# Antibody Fv variants against a DUF2288 domain-containing protein

The target was a DUF2288 domain-containing protein from Gammaproteobacteria.

Target sequence: MQDEHPDVRQPDLLRSKLALETALIGWRELEIHHARGCVVQVSTALDLAEVGLQLTQDNRTQFQQWLDSGAVGTVADEDAQAWHQKNTELWALVVAPWVLVQQVQKQNSPTNTRLQ

Starting Fv, numbered sequentially along each chain: VH: QVQLVQSGAEVKKPGASVKVSCKASGYNFIDTIIHWVRQAPGQGLEWMGYITNLLHKPSYHQNFKDRVTMTRDTSISTAYMELSRLRSDDTAVYYCAREIYSRDIGYEIAIWGQGTTVTVSS VL: DIVMSQSPSSLSASVGDRVTITCKSSQSLYDSLYNRNYLAWYQQKPGKSPKLLIYWADNRLSGVPDRFSGSGSGTDFTLTISSLQPEDFATYYCQQSYSEMTFGQGTKLEIK

Computed backbone of the complex, before any changes:
Amino acid sequence: MQDEHPDVRQPDLLRSKLALETALIGWRELEIHHARGCVVQVSTALDLAEVGLQLTQDNRTQFQQWLDSGAVGTVADEDAQAWHQKNTELWALVVAPWVLVQQVQKQNSPTNTRLQ
Amino acid sequence: QVQLVQSGAEVKKPGASVKVSCKASGYNFIDTIIHWVRQAPGQGLEWMGYITNLLHKPSYHQNFKDRVTMTRDTSISTAYMELSRLRSDDTAVYYCAREIYSRDIGYEIAIWGQGTTVTVSS
Amino acid sequence: DIVMSQSPSSLSASVGDRVTITCKSSQSLYDSLYNRNYLAWYQQKPGKSPKLLIYWADNRLSGVPDRFSGSGSGTDFTLTISSLQPEDFATYYCQQSYSEMTFGQGTKLEIK
Repeated sequence: MQDEHPDVRQPDLLRSKLALETALIGWRELEIHHARGCVVQVSTALDLAEVGLQLTQDNRTQFQQWLDSGAVGTVADEDAQAWHQKNTELWALVVAPWVLVQQVQKQNSPTNTRLQ
Repeated sequence: QVQLVQSGAEVKKPGASVKVSCKASGYNFIDTIIHWVRQAPGQGLEWMGYITNLLHKPSYHQNFKDRVTMTRDTSISTAYMELSRLRSDDTAVYYCAREIYSRDIGYEIAIWGQGTTVTVSS
Repeated sequence: DIVMSQSPSSLSASVGDRVTITCKSSQSLYDSLYNRNYLAWYQQKPGKSPKLLIYWADNRLSGVPDRFSGSGSGTDFTLTISSLQPEDFATYYCQQSYSEMTFGQGTKLEIK
């Protein structure tokens, strides 16, 4: 049984949808996904919607490069503990079965992001 | 048709290791999570752990953490489970299973291999 | 570990009967982010691998007959077979996927 995203052949449309689906979520709501091994931490140097796009398009070469450089990877235990204590808010984007997360930059107040 | 095909039955002595393979066909291997579950004769199902194919990251149940290694080879769409320091109570059918990919979230185990019987006898 | 307790351990029934199997978890399986319960029901026949029937507590997998239904939320879950058929005699397992994964001990459904 194979799944295919309906927008895989229209990257600009898919990128826009992924950007709209990105939300601020507290870490405690994400912890079950972390425990299931489905959380991918994304460097603040990358565009979260672009990472989501490449994951949706099965771009293994790009993901291997990001994994090798440390630009994406697992959440370290010490980060998860710190985020638990403060219920740290993270940018989150679901690309099933994965949840992509990215720390909010210290300059805060992103201009066009909404939660709930 | 999506299938998971496992390696054949094994007979081992206590203290040995066994490596069971699980080959996937009919779907993209990279974005799945492969679980390993065993069932001793006449007993229920016991989850052993999983590996995430994208991150190549295993997570093991505490009961197996010191003895199990889960790996995968994406070039041949195959996952592996190796259990070392075998004991007679490791005699069981070992299953690989993958989560079904629903339209929203593919988190539920739905596709199972046929099982691999491992017999550990002194 | 989340402990899963099934009831009953075995059940005898006749073709056409309505049967119910219950499953209790030691903690809530509810995920508020997705508004779902991480509870599945499996059927297993002798010598065969388990077969998924119900996922997320009450979603029937495509191809599973509509006489199978799941219900419940939080810690209490039920599998119902509305009119038992000869092919339904099997062992049934609930399984949680909230944190790690654990199975109930199974319910053996036998023909009377």

All structures and binding effects were computed, not measured.

## Mutant 1

Consider heavy-chain tyrosine 107 to leucine, which left predicted binding about the same as the starting design's. In CDR-H3, the tyrosine had rested against target Arg36, Cys38 and Pro97, hydrogen-bonding to the proline's backbone. Leucine kept the Pro97 contact and bonded to Arg36 through its own backbone, apparently an even trade. The start remained the current lead.

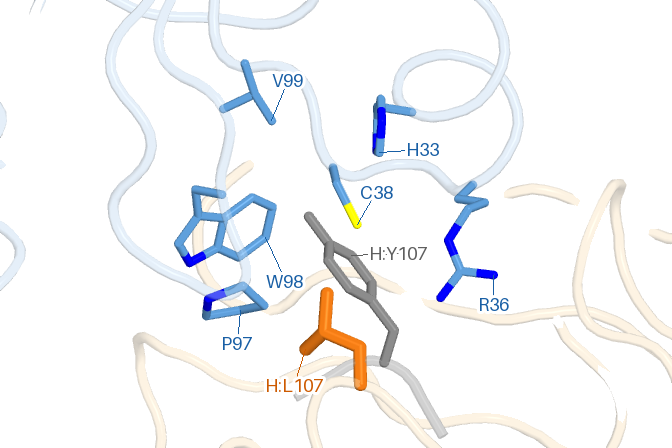
Heavy-chain tyrosine 107 (gray) to leucine (orange), with target residues including Arg36, Cys38 and Pro97 in blue. Each close-up shows one of several predicted models, with close polar atoms joined by dashes; the text follows the consensus of the predictions, so the two can differ.

## Mutant 2

With heavy-chain asparagine 28 to serine and tyrosine 107 to phenylalanine engineered in, the Fv was predicted to be an essentially unchanged partner. Ser28 in CDR-H1 hydrogen-bonded to target Asp58, which asparagine had only grazed, while Phe107 made no lasting contact. Gain and loss may have cancelled, and neither mutation was kept.

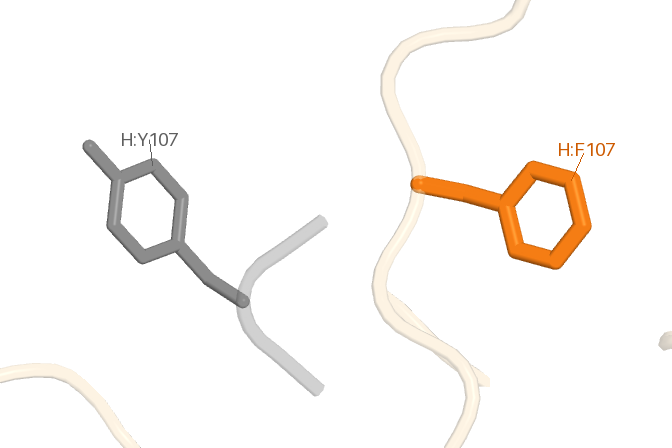
Heavy-chain tyrosine 107 to phenylalanine, with the old binder overlaid on the new pose and no target residue close enough to draw.

## Mutant 3

The mutant combining heavy-chain tyrosine 101 to phenylalanine with light-chain aspartate 31 to leucine was a worse predicted binder than the current lead. Tyr101 in CDR-H3 had touched target Ala96, and Asp31 in CDR-L1 had contacted target Ile32 and hydrogen-bonded to His33. The mutant could not be placed reliably, so its contacts offered no explanation.

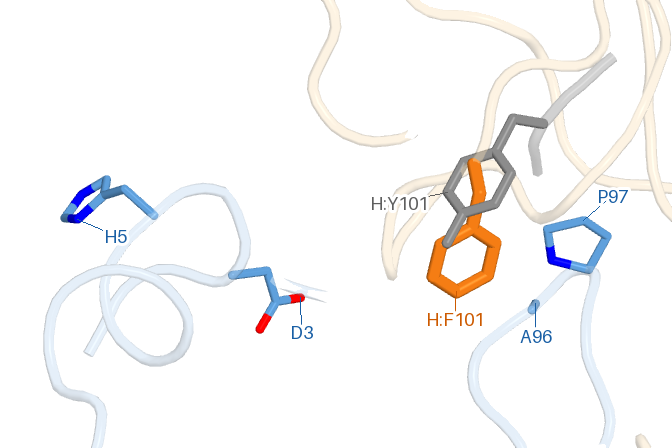
Heavy-chain tyrosine 101 to phenylalanine, near target Ala96 and Pro97.

## Mutant 4

For heavy-chain aspartate 31 to arginine with tyrosine 50 to lysine, the predicted consequence was a large gain in binding. Asp31 in CDR-H1 had sat near another negative charge, target Asp58. Arginine instead lay against target Val95, hydrogen-bonded to the Ala96 backbone and used its own backbone to bond to Trp98. In CDR-H2, Lys50 exchanged the tyrosine's contacts with target Arg36 and Gly37 for a hydrogen bond to the Arg36 backbone.

The pose shifted, letting heavy-chain Asn28 bond to the backbone of target Leu55 and Thr56 but costing some packing at target Ile32, His33 and Arg36. Relief of charge repulsion plausibly helped, although neither mutation was tested alone. This became the current lead.

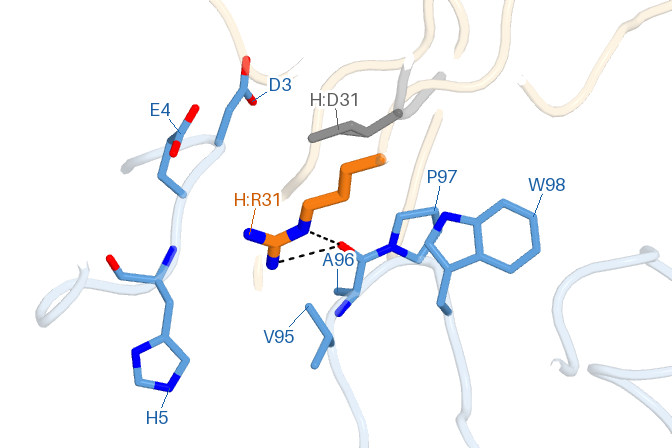
Heavy-chain aspartate 31 to arginine, near target Val95, Ala96 and Trp98.

## Mutant 5

Relative to the current lead, light-chain asparagine 35 to glycine did not appreciably alter the predicted association. Neither residue engaged the target steadily from this CDR-L1 position, which probably explained the tolerance despite added contacts elsewhere with target Arg36. Asparagine stayed.

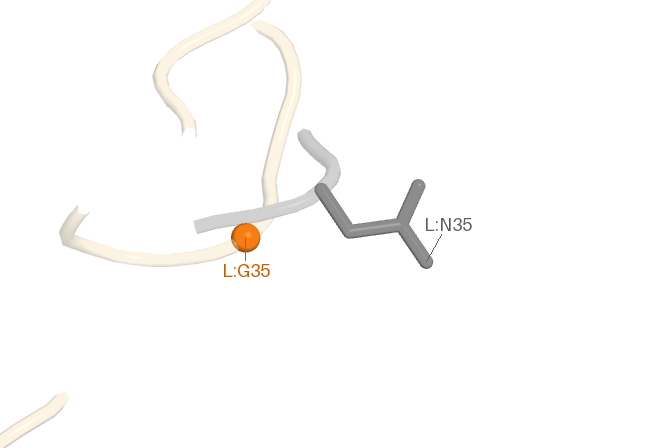
Light-chain asparagine 35 to glycine, with the old binder overlaid on the new pose and no target residue within drawing range.

## Mutant 6

Take heavy-chain asparagine 28 to serine with serine 102 to leucine, which left modelled binding much as it was. Ser28 gave up the hydrogen bonds to target Leu55 and Thr56, while Leu102 in CDR-H3 reached target Met1. Those bonds were perhaps dispensable, or their loss was offset. The pair was not kept.

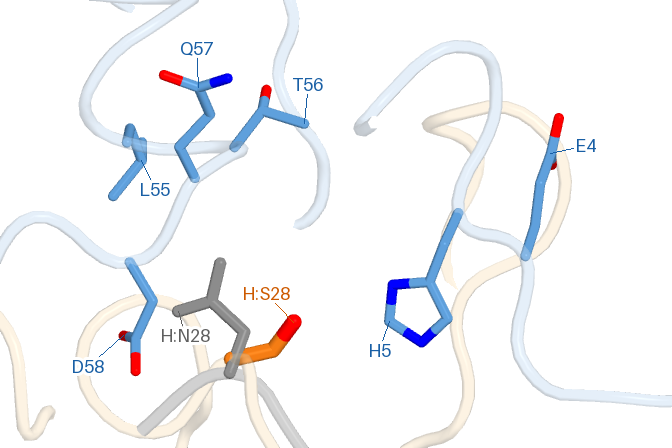
Heavy-chain asparagine 28 to serine, near target Leu55, Thr56 and Asp58.

## Mutant 7

When heavy-chain tyrosine 107 to glycine and glutamate 108 to glycine were introduced, the target had about as tight a predicted partner as before. The tyrosine's packing against target Ala96 and Pro97 disappeared, and the glutamate had no stable contact to lose. CDR-L1 gained contacts with target His33, possibly compensating. The current lead stood.

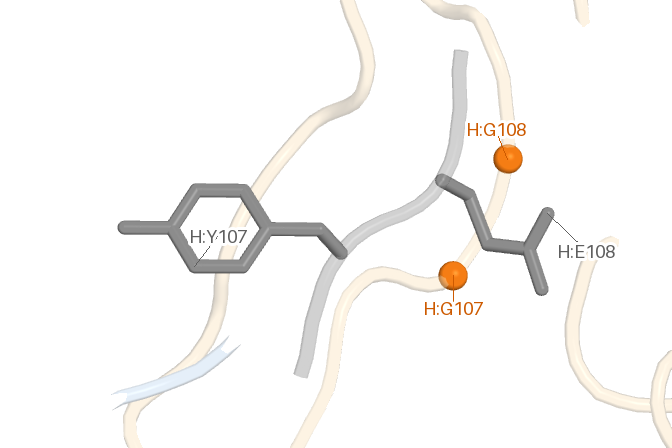
Heavy-chain tyrosine 107 and glutamate 108 to glycine, with the old binder overlaid on the new pose and no target residue near enough to show.

## Mutant 8

The mutant carrying heavy-chain isoleucine 30 to leucine and serine 102 to threonine was a better predicted binder than the current lead. Leu30 in CDR-H1 retained isoleucine's contacts with target Leu55, Asp58, Arg60 and Phe63, added Asn59, and made a backbone hydrogen bond to Trp98 as heavy-chain Arg31 lost its own. Thr102 only brushed target Asp3. Leucine's branching may have fitted this patch better, but its contribution was not isolated. Both mutations were carried forward.

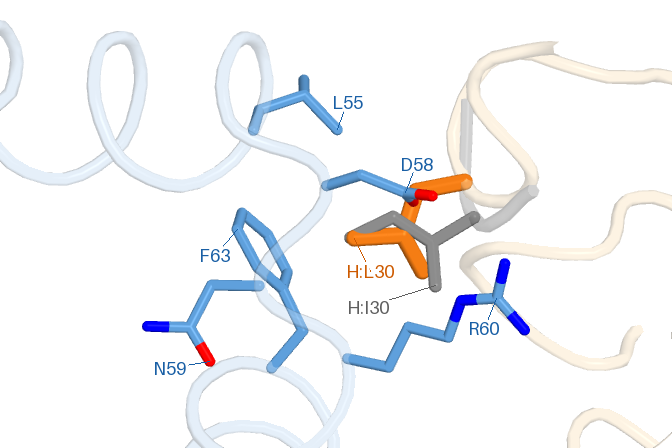
Heavy-chain isoleucine 30 to leucine, among target Leu55, Asp58, Asn59, Arg60 and Phe63.

## Mutant 9

Heavy-chain leucine 30 to asparagine with arginine 98 to tyrosine brought a large loss in predicted binding. Asn30 preserved the backbone hydrogen bonds to target Asp58 and Trp98 but none of leucine's packing. A polar amide probably suited target Leu55 and Phe63 poorly. Heavy-chain position 98 made no regular contact either way, though it might have influenced the shape of CDR-H3.

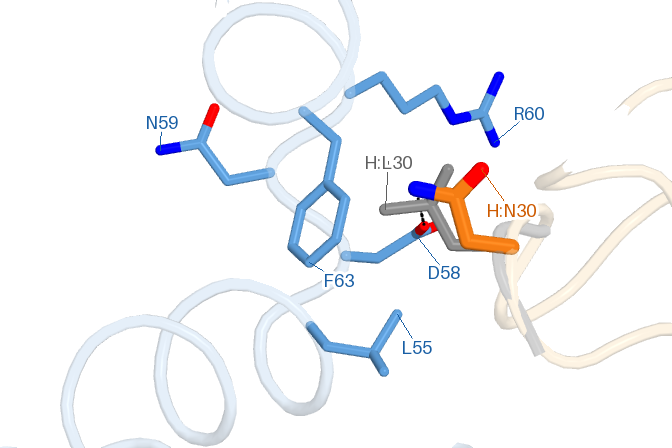
Heavy-chain leucine 30 to asparagine, near target Leu55, Asp58 and Phe63.

## Mutant 10

Compared with the current lead, light-chain tyrosine 38 to tryptophan strengthened the predicted association. Tyrosine had touched target Ile32 and Arg36, whereas tryptophan lay against Arg36 alone. That arginine gained a salt bridge to light-chain Asp31 and switched its backbone partner from light-chain Ser97 to Tyr98. The broader ring in CDR-L1 may have positioned it more favorably. This became the current lead.

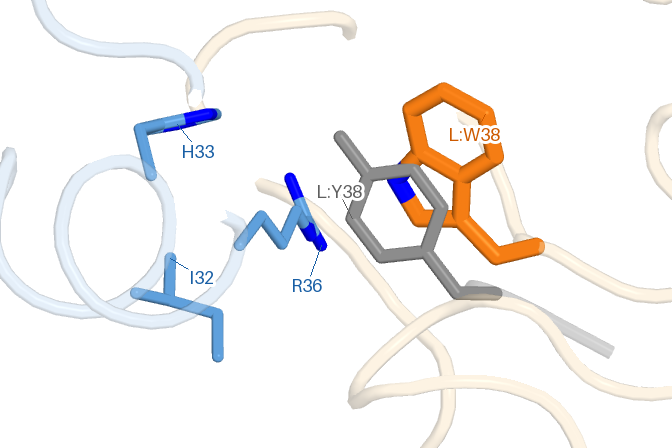
Light-chain tyrosine 38 to tryptophan, beside target Ile32, His33 and Arg36.

## Mutant 11

Consider heavy-chain isoleucine 33 to tyrosine with light-chain tyrosine 34 to valine, which greatly worsened predicted binding. Ile33 had contacted only target Pro97; Tyr33 also reached Trp98 and hydrogen-bonded to the backbone of Gly37 and Cys38. Light-chain Val34, however, merely grazed target His33, where tyrosine had covered His33, Val94 and Ala96. Lost aromatic packing, strain from the bulkier heavy-chain residue, or both could have been responsible.

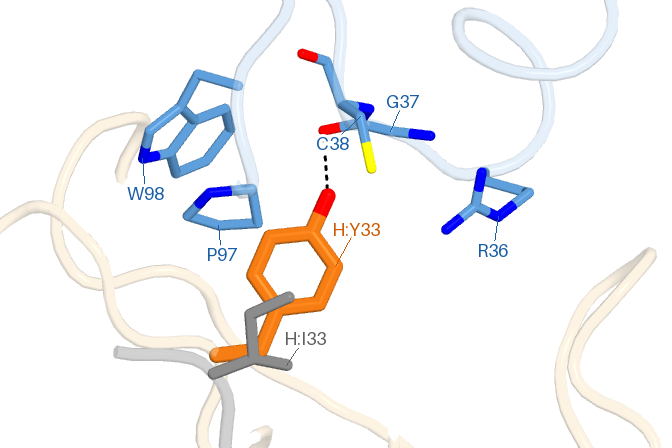
Heavy-chain isoleucine 33 to tyrosine, near target Gly37, Cys38, Pro97 and Trp98.

## Mutant 12

With heavy-chain lysine 50 to tyrosine and light-chain leucine 33 to isoleucine built in, the Fv was predicted to be a far looser partner. The restored tyrosine bonded to the target Arg36 backbone, as lysine had. In CDR-L1, Ile33 kept target His33 but exchanged Val94 for Ile25 and Glu29. Losing Val94 or the lysine's charge may have mattered, but the contacts did not readily explain so large a drop.

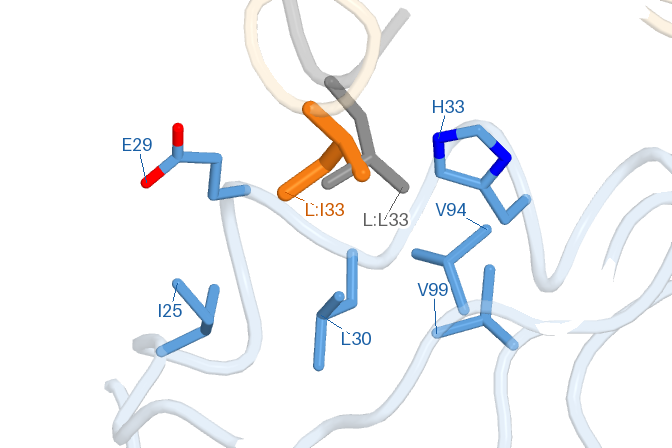
Light-chain leucine 33 to isoleucine, near target Ile25, Glu29, His33 and Val94.

## Mutant 13

The mutant pairing heavy-chain arginine 31 to threonine with light-chain leucine 33 to serine was a far worse predicted binder than the current lead. Thr31 touched target Leu55 and Trp98 but lacked arginine's reach to Val95, Pro97 and the Ala96 backbone. Ser33 let go of target His33 and Val94, and light-chain Tyr34 also lost Val94. Either shorter side chain could have loosened the hold on this stretch.

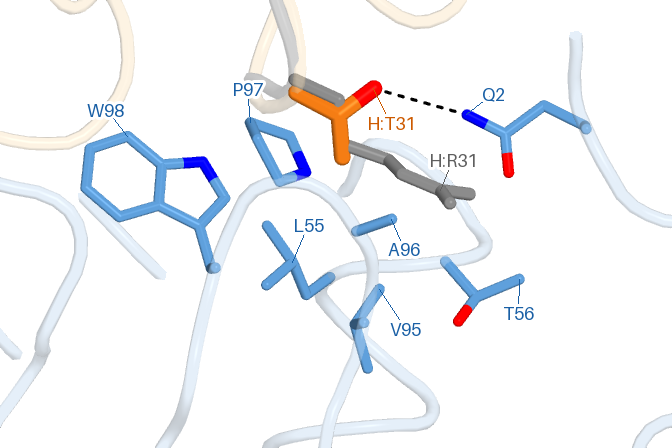
Heavy-chain arginine 31 to threonine, near target Leu55, Val95, Ala96 and Trp98.

## Mutant 14

For heavy-chain leucine 30 to phenylalanine with aspartate 104 to glycine, the computed result was weaker binding. Phe30 kept target Arg60 and Phe63 and reached Leu67, but left Leu55 and Asp58. Gly104 removed a CDR-H3 salt bridge to target Lys17. An oversized ring and a missing charge pair were both plausible causes.

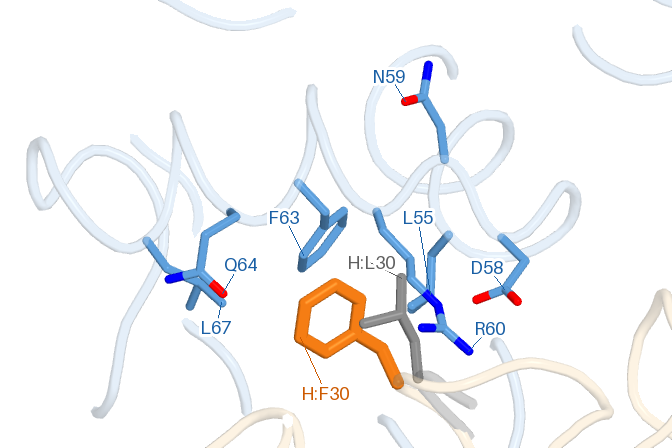
Heavy-chain leucine 30 to phenylalanine, near target Leu55, Arg60, Phe63 and Leu67.

## Mutant 15

Relative to the current lead, heavy-chain leucine 55 to tyrosine with lysine 57 to leucine scarcely altered the predicted association. Tyr55 in CDR-H2 kept target Val40, Thr74 and Trp98, added Leu67 and Gly73, and hydrogen-bonded to the backbone of Val39 and Gly73. Heavy-chain position 57 stayed disengaged. The new bonds perhaps only repaid the cost of displacing water, and the pair was not kept.

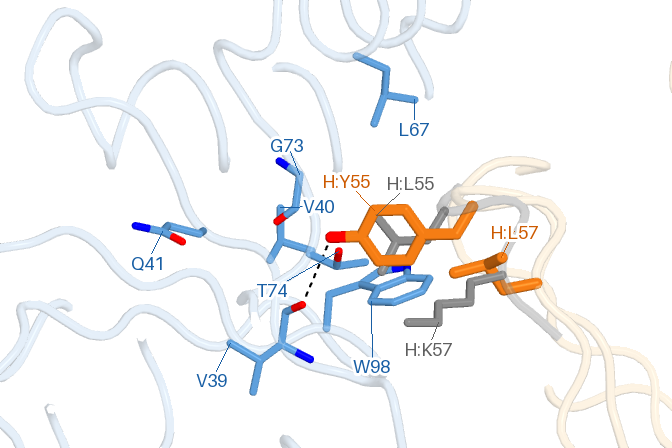
Heavy-chain leucine 55 to tyrosine and lysine 57 to leucine, near target Val39, Val40, Gly73 and Trp98.

## What the target wants

The best design was mutant 10, predicted to bind far better than the start. It carried the new heavy-chain residues Leu30, Arg31, Lys50 and Thr102, plus light-chain Trp38.

Final sequence: VH: QVQLVQSGAEVKKPGASVKVSCKASGYNFLRTIIHWVRQAPGQGLEWMGKITNLLHKPSYHQNFKDRVTMTRDTSISTAYMELSRLRSDDTAVYYCAREIYTRDIGYEIAIWGQGTTVTVSS VL: DIVMSQSPSSLSASVGDRVTITCKSSQSLYDSLYNRNWLAWYQQKPGKSPKLLIYWADNRLSGVPDRFSGSGSGTDFTLTISSLQPEDFATYYCQQSYSEMTFGQGTKLEIK

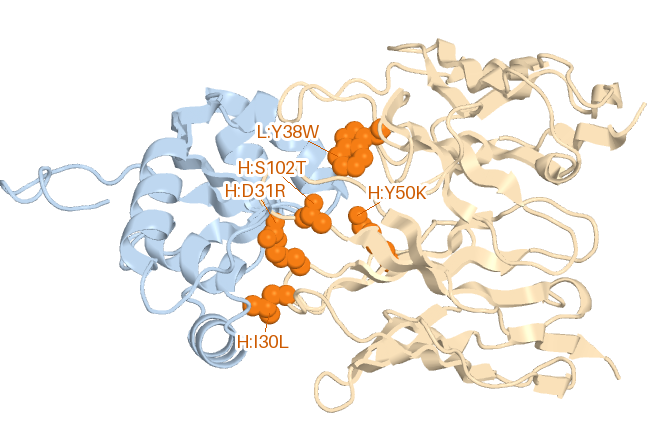
The final complex, with the target pale blue, the binder pale orange and side chains differing from the start as orange spheres.

In the heavy chain, the predictions favor leucine at 30 against target Leu55 and Phe63, and a long, positive arginine at 31 reaching the target Ala96 backbone, together with lysine at 50 beside target Arg36. Hydrophobic residues at heavy-chain 54 and 55 cover target Trp98, while 28 and 107 appear tolerant.

In the light chain, they favor tryptophan at 38, the only improvement tested alone, with aspartate at 31 pairing with target Arg36. Light-chain Leu33 and Tyr34 supply aliphatic and aromatic cover for target His33 and Val94.

The cautions all come from paired mutations, so they are less certain. The predictions disfavor polar or aromatic residues at heavy-chain 30, short or acidic ones at 31, tyrosine at 33 or 50, and loss of the acid at 104. In the light chain, they argue against making Asp31 hydrophobic, replacing Leu33 or shrinking Tyr34.